The target is a PepSY domain-containing protein from Flavobacteriaceae.

Target sequence: MKRFDLETFNKHKDTIRNEYNRTLDNGTVIRQRKGREQYIEIIKYKDKYIEDFNSYYKNGTLKISGYFLENDFYTGVWKEYNQEGKLIKETDYDKGFNYTWEDLLKLLKERKVDIKDTDNTTIRKDNGNWRFSYVKGIYIYDVIIDSKTGKVLQDAKNEFDEGS

Starting minibinder sequence: MKALVKILRYDEEDLSVSVGSAFEIVNSIDEVIDFVKKQIEEYGDDDTYFDVNIVFRGDNKKLKLLKKALKGLGKLSKKDLEELRKELEEVE

Here is the predicted structure of the unmutated complex.
């Protein structure tokens, strides 16, 4: 059973924000925070976009585990547990997505979309399909990909208007 | 005004991860306000924070008004939005 290491967190946490953030030798970044009702842990791996999300009850037992692209979409199987450690709910956010994130990632790289530029790039699951938009030059691109086949359903190019 | 608007929603106690997001490509300042209003009406409460990012081409005057109009929005009534629209019209 995965548990939150309260002792280590309390020893190293920022006394103002209740945060403990660190980078491991292999480049993995771990961000931990004490919230009102739970502890939050986000693990970002070197050379991957998808991050691990974990939350824990105040007693340190695992509450939620899952995977996401921060600020964009949930992926994989998310699991919820009660305080006794019993699994009480599973949600498969990849259900219906035969065209996977890995498939989409190849397309995003081919189109030179800056996935880490979160202000100018958005990637989400929208009405059961992939949708992404990004800014390049004077254009806003807005693309919809069929979640089952990978067919391009929309490939819009929207020009910014001139400044006033 | 053509713009890409991205809204992140987060709970004050869980500031490290947004609890939701939305985006829209809009064609006017009125559409920016309408999009933000809909997000606040659907999701707003005293503990929810909105991070509104707007990408557009424009001058600094329009930018300052948009920033003023959108800053601090947690909940807006129809009356609050009408007052903001009046201020924006005075610039134009």
């Amino acid at each position: 059973m995965k548990r939150f290491d309260l002792e280590t967190f309390n020893k190293h946490k920022d006394t103002i924000r209740n945060e403990y953030n660190r980078t491991l030798d292999n480049g993995t970044v771990i961000r931990q925070r004490k919230g009102r009702e739970q502890y939050i842990e986000i693990i970002k791996y070197k050379d991957k976009y998808i991050e691990d999300f974990n939350s824990y009850y105040k007693n340190g037992t695992l509450k939620i585990s899952g995977y996401f692209l921060e600020n964009d979409f949930y992926t994989g199987v998310w699991k919820e547990y009660n305080q006794e450690g019993k699994l009480i709910k599973e949600t498969d956010y990849d259900k219906g997505f035969n065209y996977t994130w890995e498939d989409l990632l190849k397309l995003l790289k081919e189109r030179k979309v800056d996935i880490k530029d979160t202000d100018n790039t958005t990637i989400r699951k929208d009405n059961g399909n992939w949708r992404f938009s990004y800014v390049k030059g004077i254009y806003i691109y807005d693309v919809i990909i069929d979640s089952k086949t990978g067919k391009v359903l929309q490939d819009a190019k929207n020009e910014f208007d001139e400044g006033s | 005004m053509k713009a890409l608007v991205k809204i992140l929603r987060y709970d004050e106690e869980d500031l490290s991860v947004s609890v939701g997001s939305a985006f829209e490509i809009v064609n006017s300042i009125d559409e920016v306000i309408d999009f933000v209003k809909k997000q606040i009406e659907e999701y707003g409460d005293d503990d929810t924070y909105f991070d509104v990012n707007i990408v557009f081409r424009g001058d600094n005057k329009k930018l300052k008004l948009l920033k003023k109009a959108l800053k601090g929005l947690g909940k807006l009534s129809k009356k609050d939005l009408e007052e903001l629209r009046k201020e924006l019209e005075e610039v134009e």

Every structure and every effect on binding described here is computed, not measured.

The first mutant carries D14Y and S16V, both in one binder loop, and is predicted to weaken binding greatly. In the starting design, which serves as the template, D14 rests against target I40 and the backbone of S16 hydrogen-bonds to target R31. The mutant cannot be placed reliably on the target. Bulkier, less polar side chains may suit this arginine-rich patch poorly, but neither change can be blamed individually.

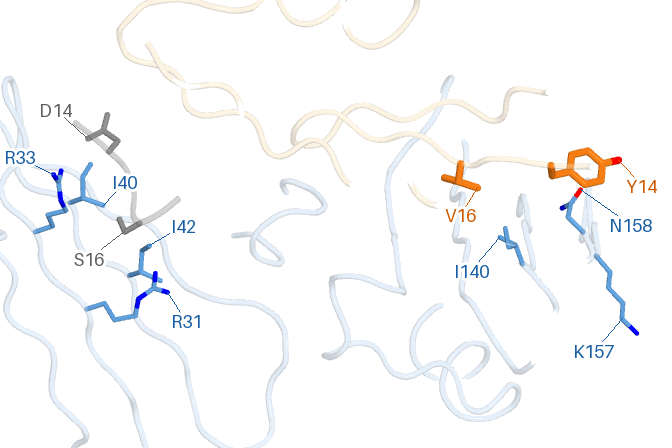
D14Y and S16V are laid onto the template's pose near target R31, R33 and I40, with old side chains gray, new ones orange and target residues blue. Each close-up shows one of several predicted models, with close polar atoms joined by dashes; the description keeps to bonds found in a majority of the models.

E13Q, in the same loop, leaves predicted binding about the same. E13 forms a salt bridge with target R36 and hydrogen bonds with target R33 and R36. The neutral Q13 only leans on R36, while binder S16 gains contact with R33. The charge appears dispensable here, but removing it brings no benefit, so the template stays.

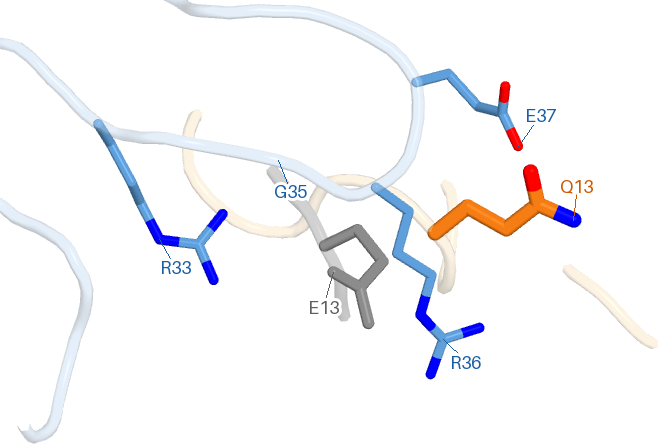
E13Q is shown with target R33, G35, R36 and E37.

Together, K2H and L4E are predicted to weaken binding severely. K2, in the binder's opening loop, lies against target N158 and F160 and bonds through its backbone to target D161. L4, on the first strand, touches target I140. No trustworthy pose emerges for the mutant. Putting a carboxylate against isoleucine is a plausible cost, though the histidine may also contribute. Both changes are dropped.

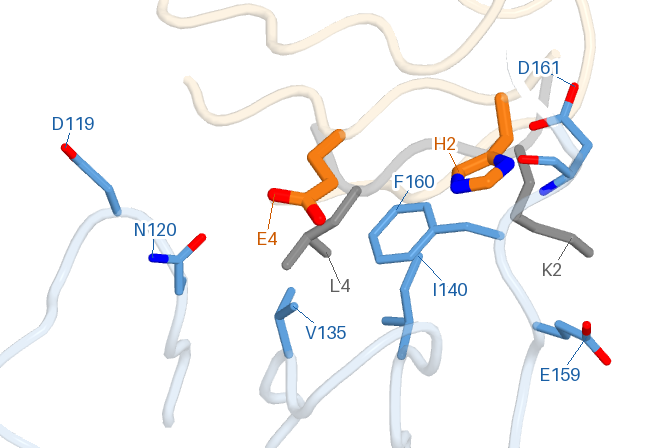
K2H and L4E are laid onto the template's pose near target I140, F160 and D161.

N53Y, on the binder's third strand, is predicted to weaken binding. N53 touches target D119 and hydrogen-bonds to its backbone, whereas the tyrosine mutant has an uncertain placement. The ring may be too large for a spot that accommodates a small amide. The template keeps N53.

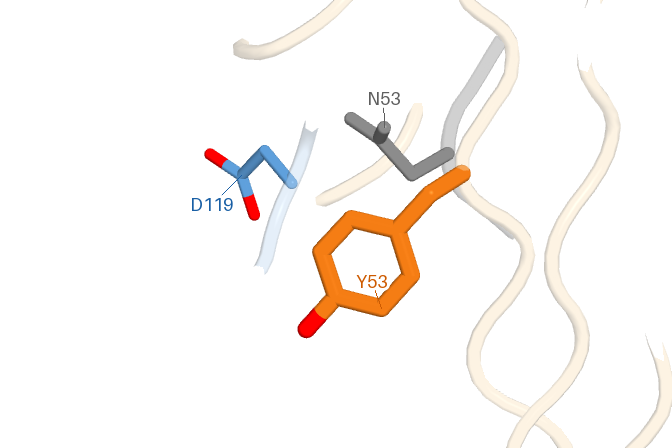
N53Y is shown beside target D119.

With R57F, in a loop after that strand, predicted binding is essentially unchanged. R57 lies against target F160, and F57 keeps that contact while reaching target G137 and I138. Binder M1 gains a backbone bond to target D161, but binder K2 loses F160 and binder N53 loses its bond to target D119. These gains and losses may cancel, and the change is not kept.

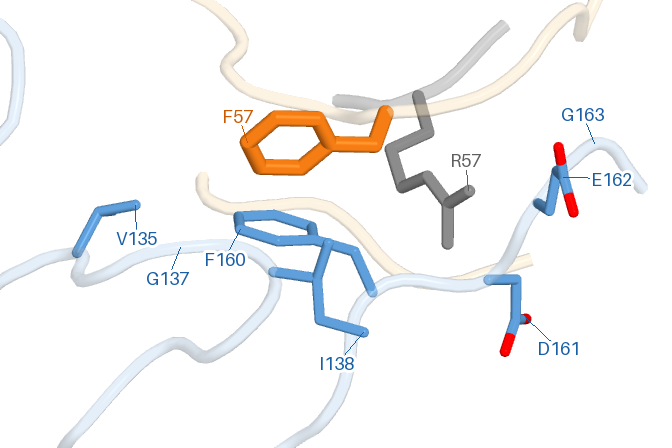
R57F is shown with target G137, I138 and F160.

L65Y, in the binder's second helix, is predicted to strengthen binding greatly. Neither leucine nor tyrosine makes lasting contact with the target. Elsewhere, binder K2 gains contact with target E159, binder F23 with target D142 and binder I25 with target N158, while binder N53 loses its bond to target D119. The tyrosine may alter the binder's internal packing and so the seating of its strands, but that is an inference. This mutant becomes the template.

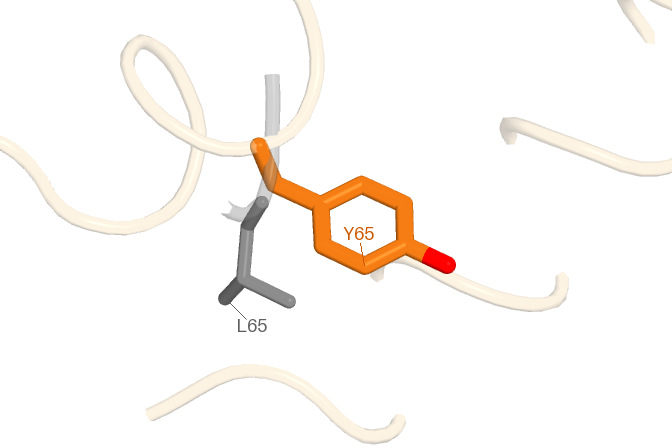
L65Y is shown, with no target residue close enough to draw.

For L73K, in a binder loop, the prediction is much weaker binding. Neither side chain holds steadily to the target, yet the interface shifts. Binder V17 loses target I42, binder S18 loses a hydrogen bond to target N71, and binder E13 sits near the like charge of target E37. New bonds from binder K2 to target F160 and binder D14 to target Q38 apparently do not compensate. The leucine may support the fold, and it stays.

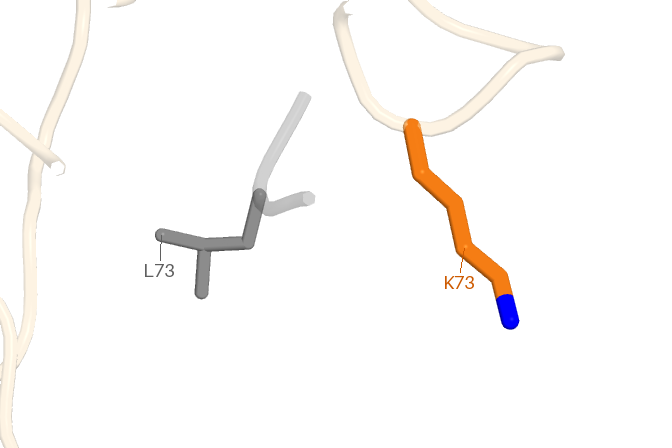
L73K is shown with the old binder laid onto the new pose and no target residue in range.

S18A, in the loop before the binder's second strand, is predicted to weaken binding sharply. S18 touches target N71 and hydrogen-bonds to both its side chain and its backbone. Alanine has no hydroxyl and is left with a backbone bond to target Y74. Nearby, binder S21 also loses its bond to N71. The serine probably helps anchor this stretch, and the template retains it.

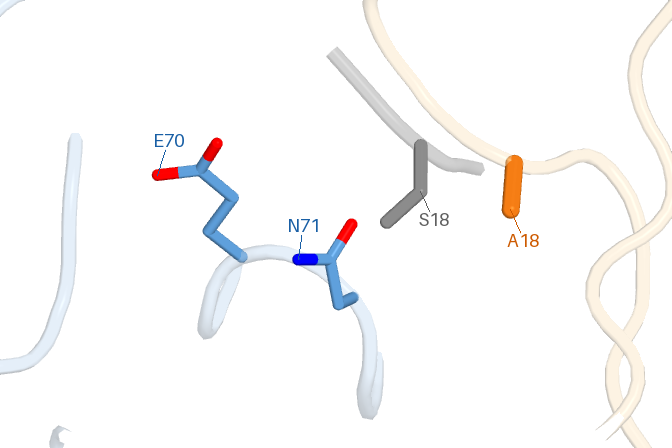
S18A is shown with target E70 and N71.

Weaker binding is predicted for L4F, on the binder's first strand. Where leucine touches only target I140, phenylalanine also reaches target N120 to T122 and S133 to V135. However, binder E12 loses its salt bridge to target R36, and binder E13 loses contact with target E37. The larger ring may shift the binder at that loop's expense, so more local contact need not mean a better design. L4 stays.

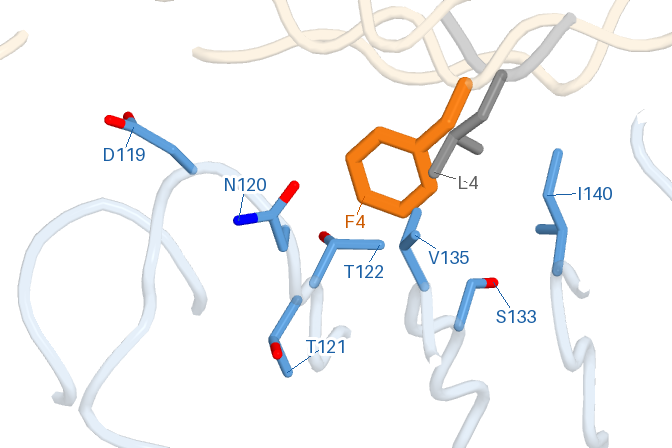
L4F is shown with target N120, T122, S133, V135 and I140.

N60Q lengthens a binder loop side chain by one methylene and is predicted to weaken binding greatly. Neither amide has a stable contact with the target. The mutant loses the salt bridge from binder E12 to target R36, along with the contacts of binder F23 with target D142 and binder I25 with target N158. Asparagine may favor the loop's shape, but the contacts do not reveal how the effect spreads. The change is discarded.

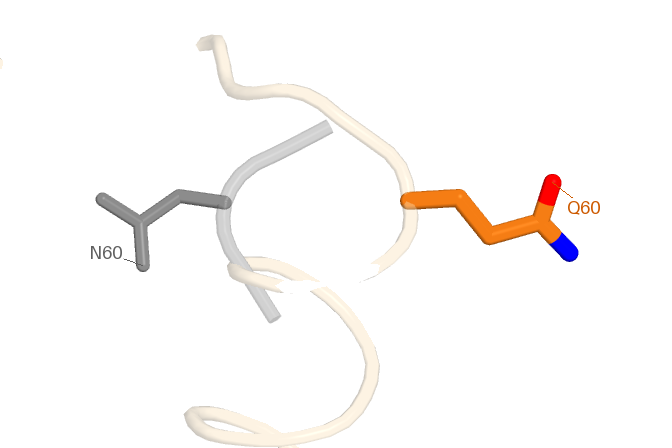
N60Q is shown with the old binder laid onto the new pose and no target residue nearby.

The next mutant pairs L8V, on the binder's first strand, with G74K, in a loop, and is predicted to strengthen binding. V8 touches target N71 just as L8 does, and binder position 74 stays clear of the target with either residue. Binder V19 loses a backbone bond to target Y74. These contacts do not explain the gain, and neither change can be credited alone. Both enter the template.

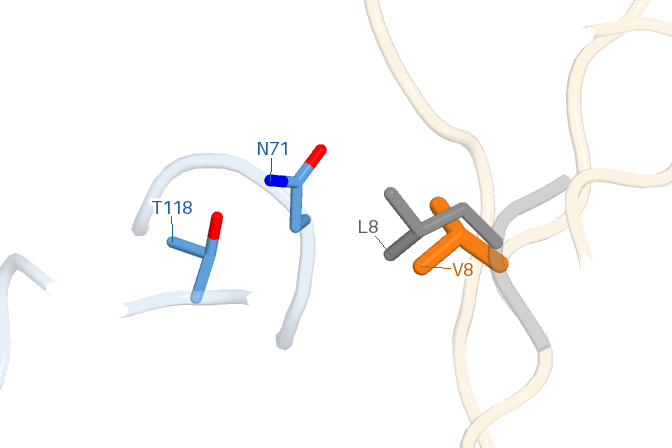
L8V is shown with target N71 and T118.

S18P, in the loop before the second strand, is predicted to weaken binding. Proline still touches target N71 but loses the serine's hydrogen bond to that residue's backbone. As with alanine, the missing hydroxyl is a likely cause, and the template is unchanged.

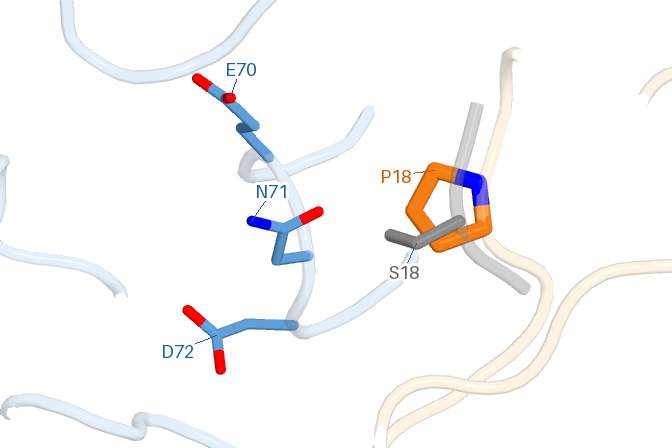
S18P is shown with target E70, N71 and D72.

F56Y, just past the binder's third strand, makes no appreciable difference to predicted binding. Either ring only grazes target F160, and the added hydroxyl finds no partner on the target. Binder D14 loses its salt bridge to target R33 without evident cost. F56 is retained.

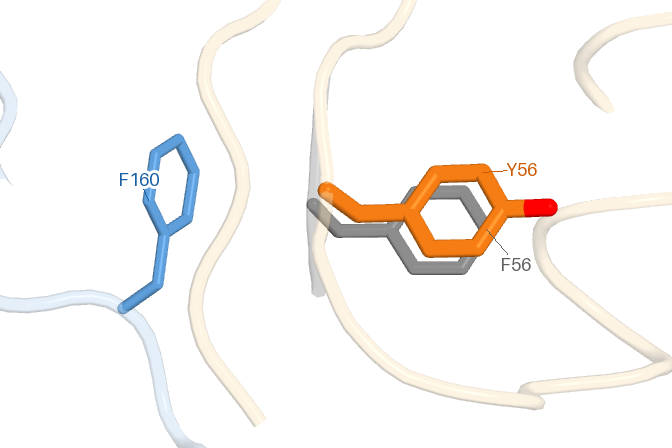
F56Y is shown beside target F160.

Predicted binding also holds level with K6Y, on the binder's first strand. K6 forms a salt bridge with target D72 and hydrogen-bonds to target T122 and the backbones of T118 and T121. Y6 gives up the charge, bonds to the backbones of target T118 and D119, and lies against D119 and T122. Binder I7 and G20 gain backbone bonds to the target, while binder S21 loses its bond to target N71. One polar network seems to replace another, and the template keeps lysine.

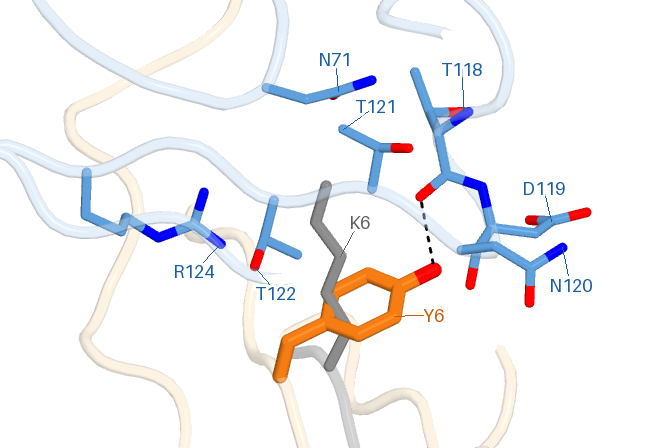
K6Y is shown with target T118, D119, T121 and T122.

F23Y, on the binder's second strand, is predicted to strengthen binding. F23 lies across target T122, R124, R131, F132, S133 and D142. Tyrosine keeps these contacts except F132 and adds hydrogen bonds to R131 and D142. Its hydroxyl can both donate and accept, which probably suits these oppositely charged neighbors. The change joins the template.

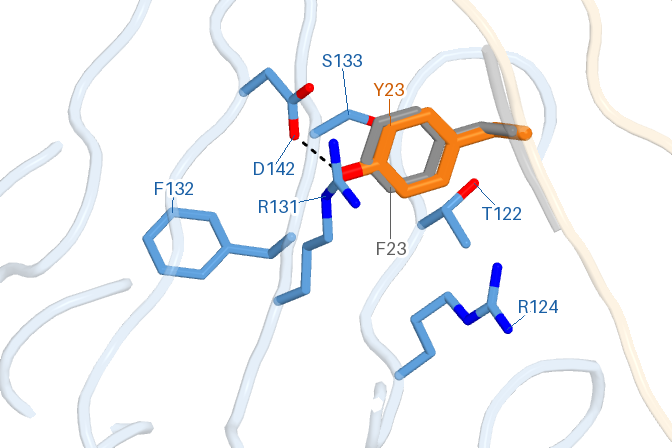
F23Y is shown with target T122, R124, R131, S133 and D142.

Made on this updated template, S18P is again predicted to weaken binding. The loop serine bonds to the side chain and backbone of target N71, whereas proline merely touches it. Binder Y10 picks up a hydrogen bond to N71, and binder E13 trades its contacts with target Q38 for a salt bridge to target R36. These adjustments apparently cannot replace the hydroxyl, so S18 stays.

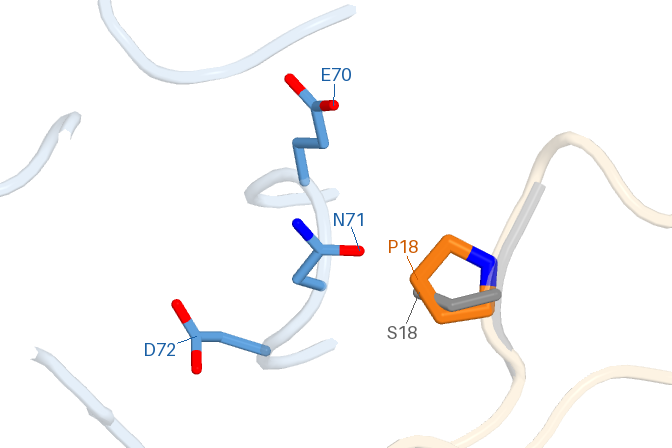
S18P is shown with target E70, N71 and D72.

The best design carries L8V, F23Y, L65Y and G74K. It has a confidently modelled interface and is predicted to bind much more strongly than the starting design.

Final sequence: MKALVKIVRYDEEDLSVSVGSAYEIVNSIDEVIDFVKKQIEEYGDDDTYFDVNIVFRGDNKKLKYLKKALKGLKKLSKKDLEELRKELEEVE

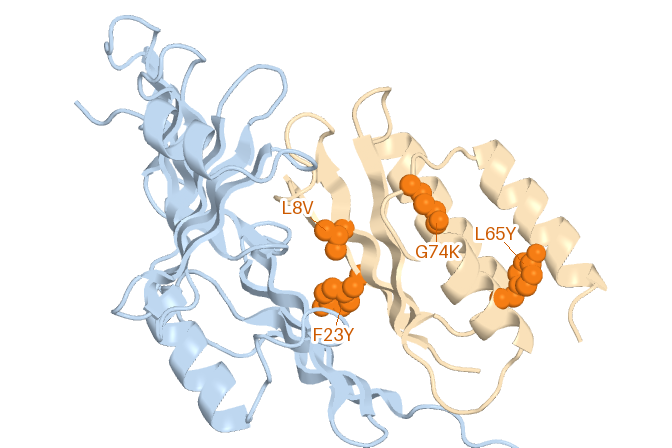
The final complex shows the target in pale blue, the binder in pale orange and the side chains that differ from the start as orange spheres.

Against this target, the predictions favor serine at binder position 18 to hydrogen-bond with target N71, and tyrosine at binder position 23 to lie across target T122, R124 and S133 while bonding to R131 and D142. Aliphatic side chains fill out the modelled interface, with binder L4 and I25 on target I140, binder V17 on target I42 and F68, and binder V55 on target F160. The acidic binder loop from E12 to D14 faces target R33 and R36, although E13 can be neutral. Binder position 6 accepts lysine or tyrosine, and position 57 arginine or phenylalanine.

Away from the interface, the predictions favor binder Y65, N60 and L73, and they also favor V8 and K74 as a pair. They argue against removing the hydroxyl at binder position 18, against phenylalanine at position 4 or tyrosine at position 53, and against the combinations D14Y with S16V and K2H with L4E.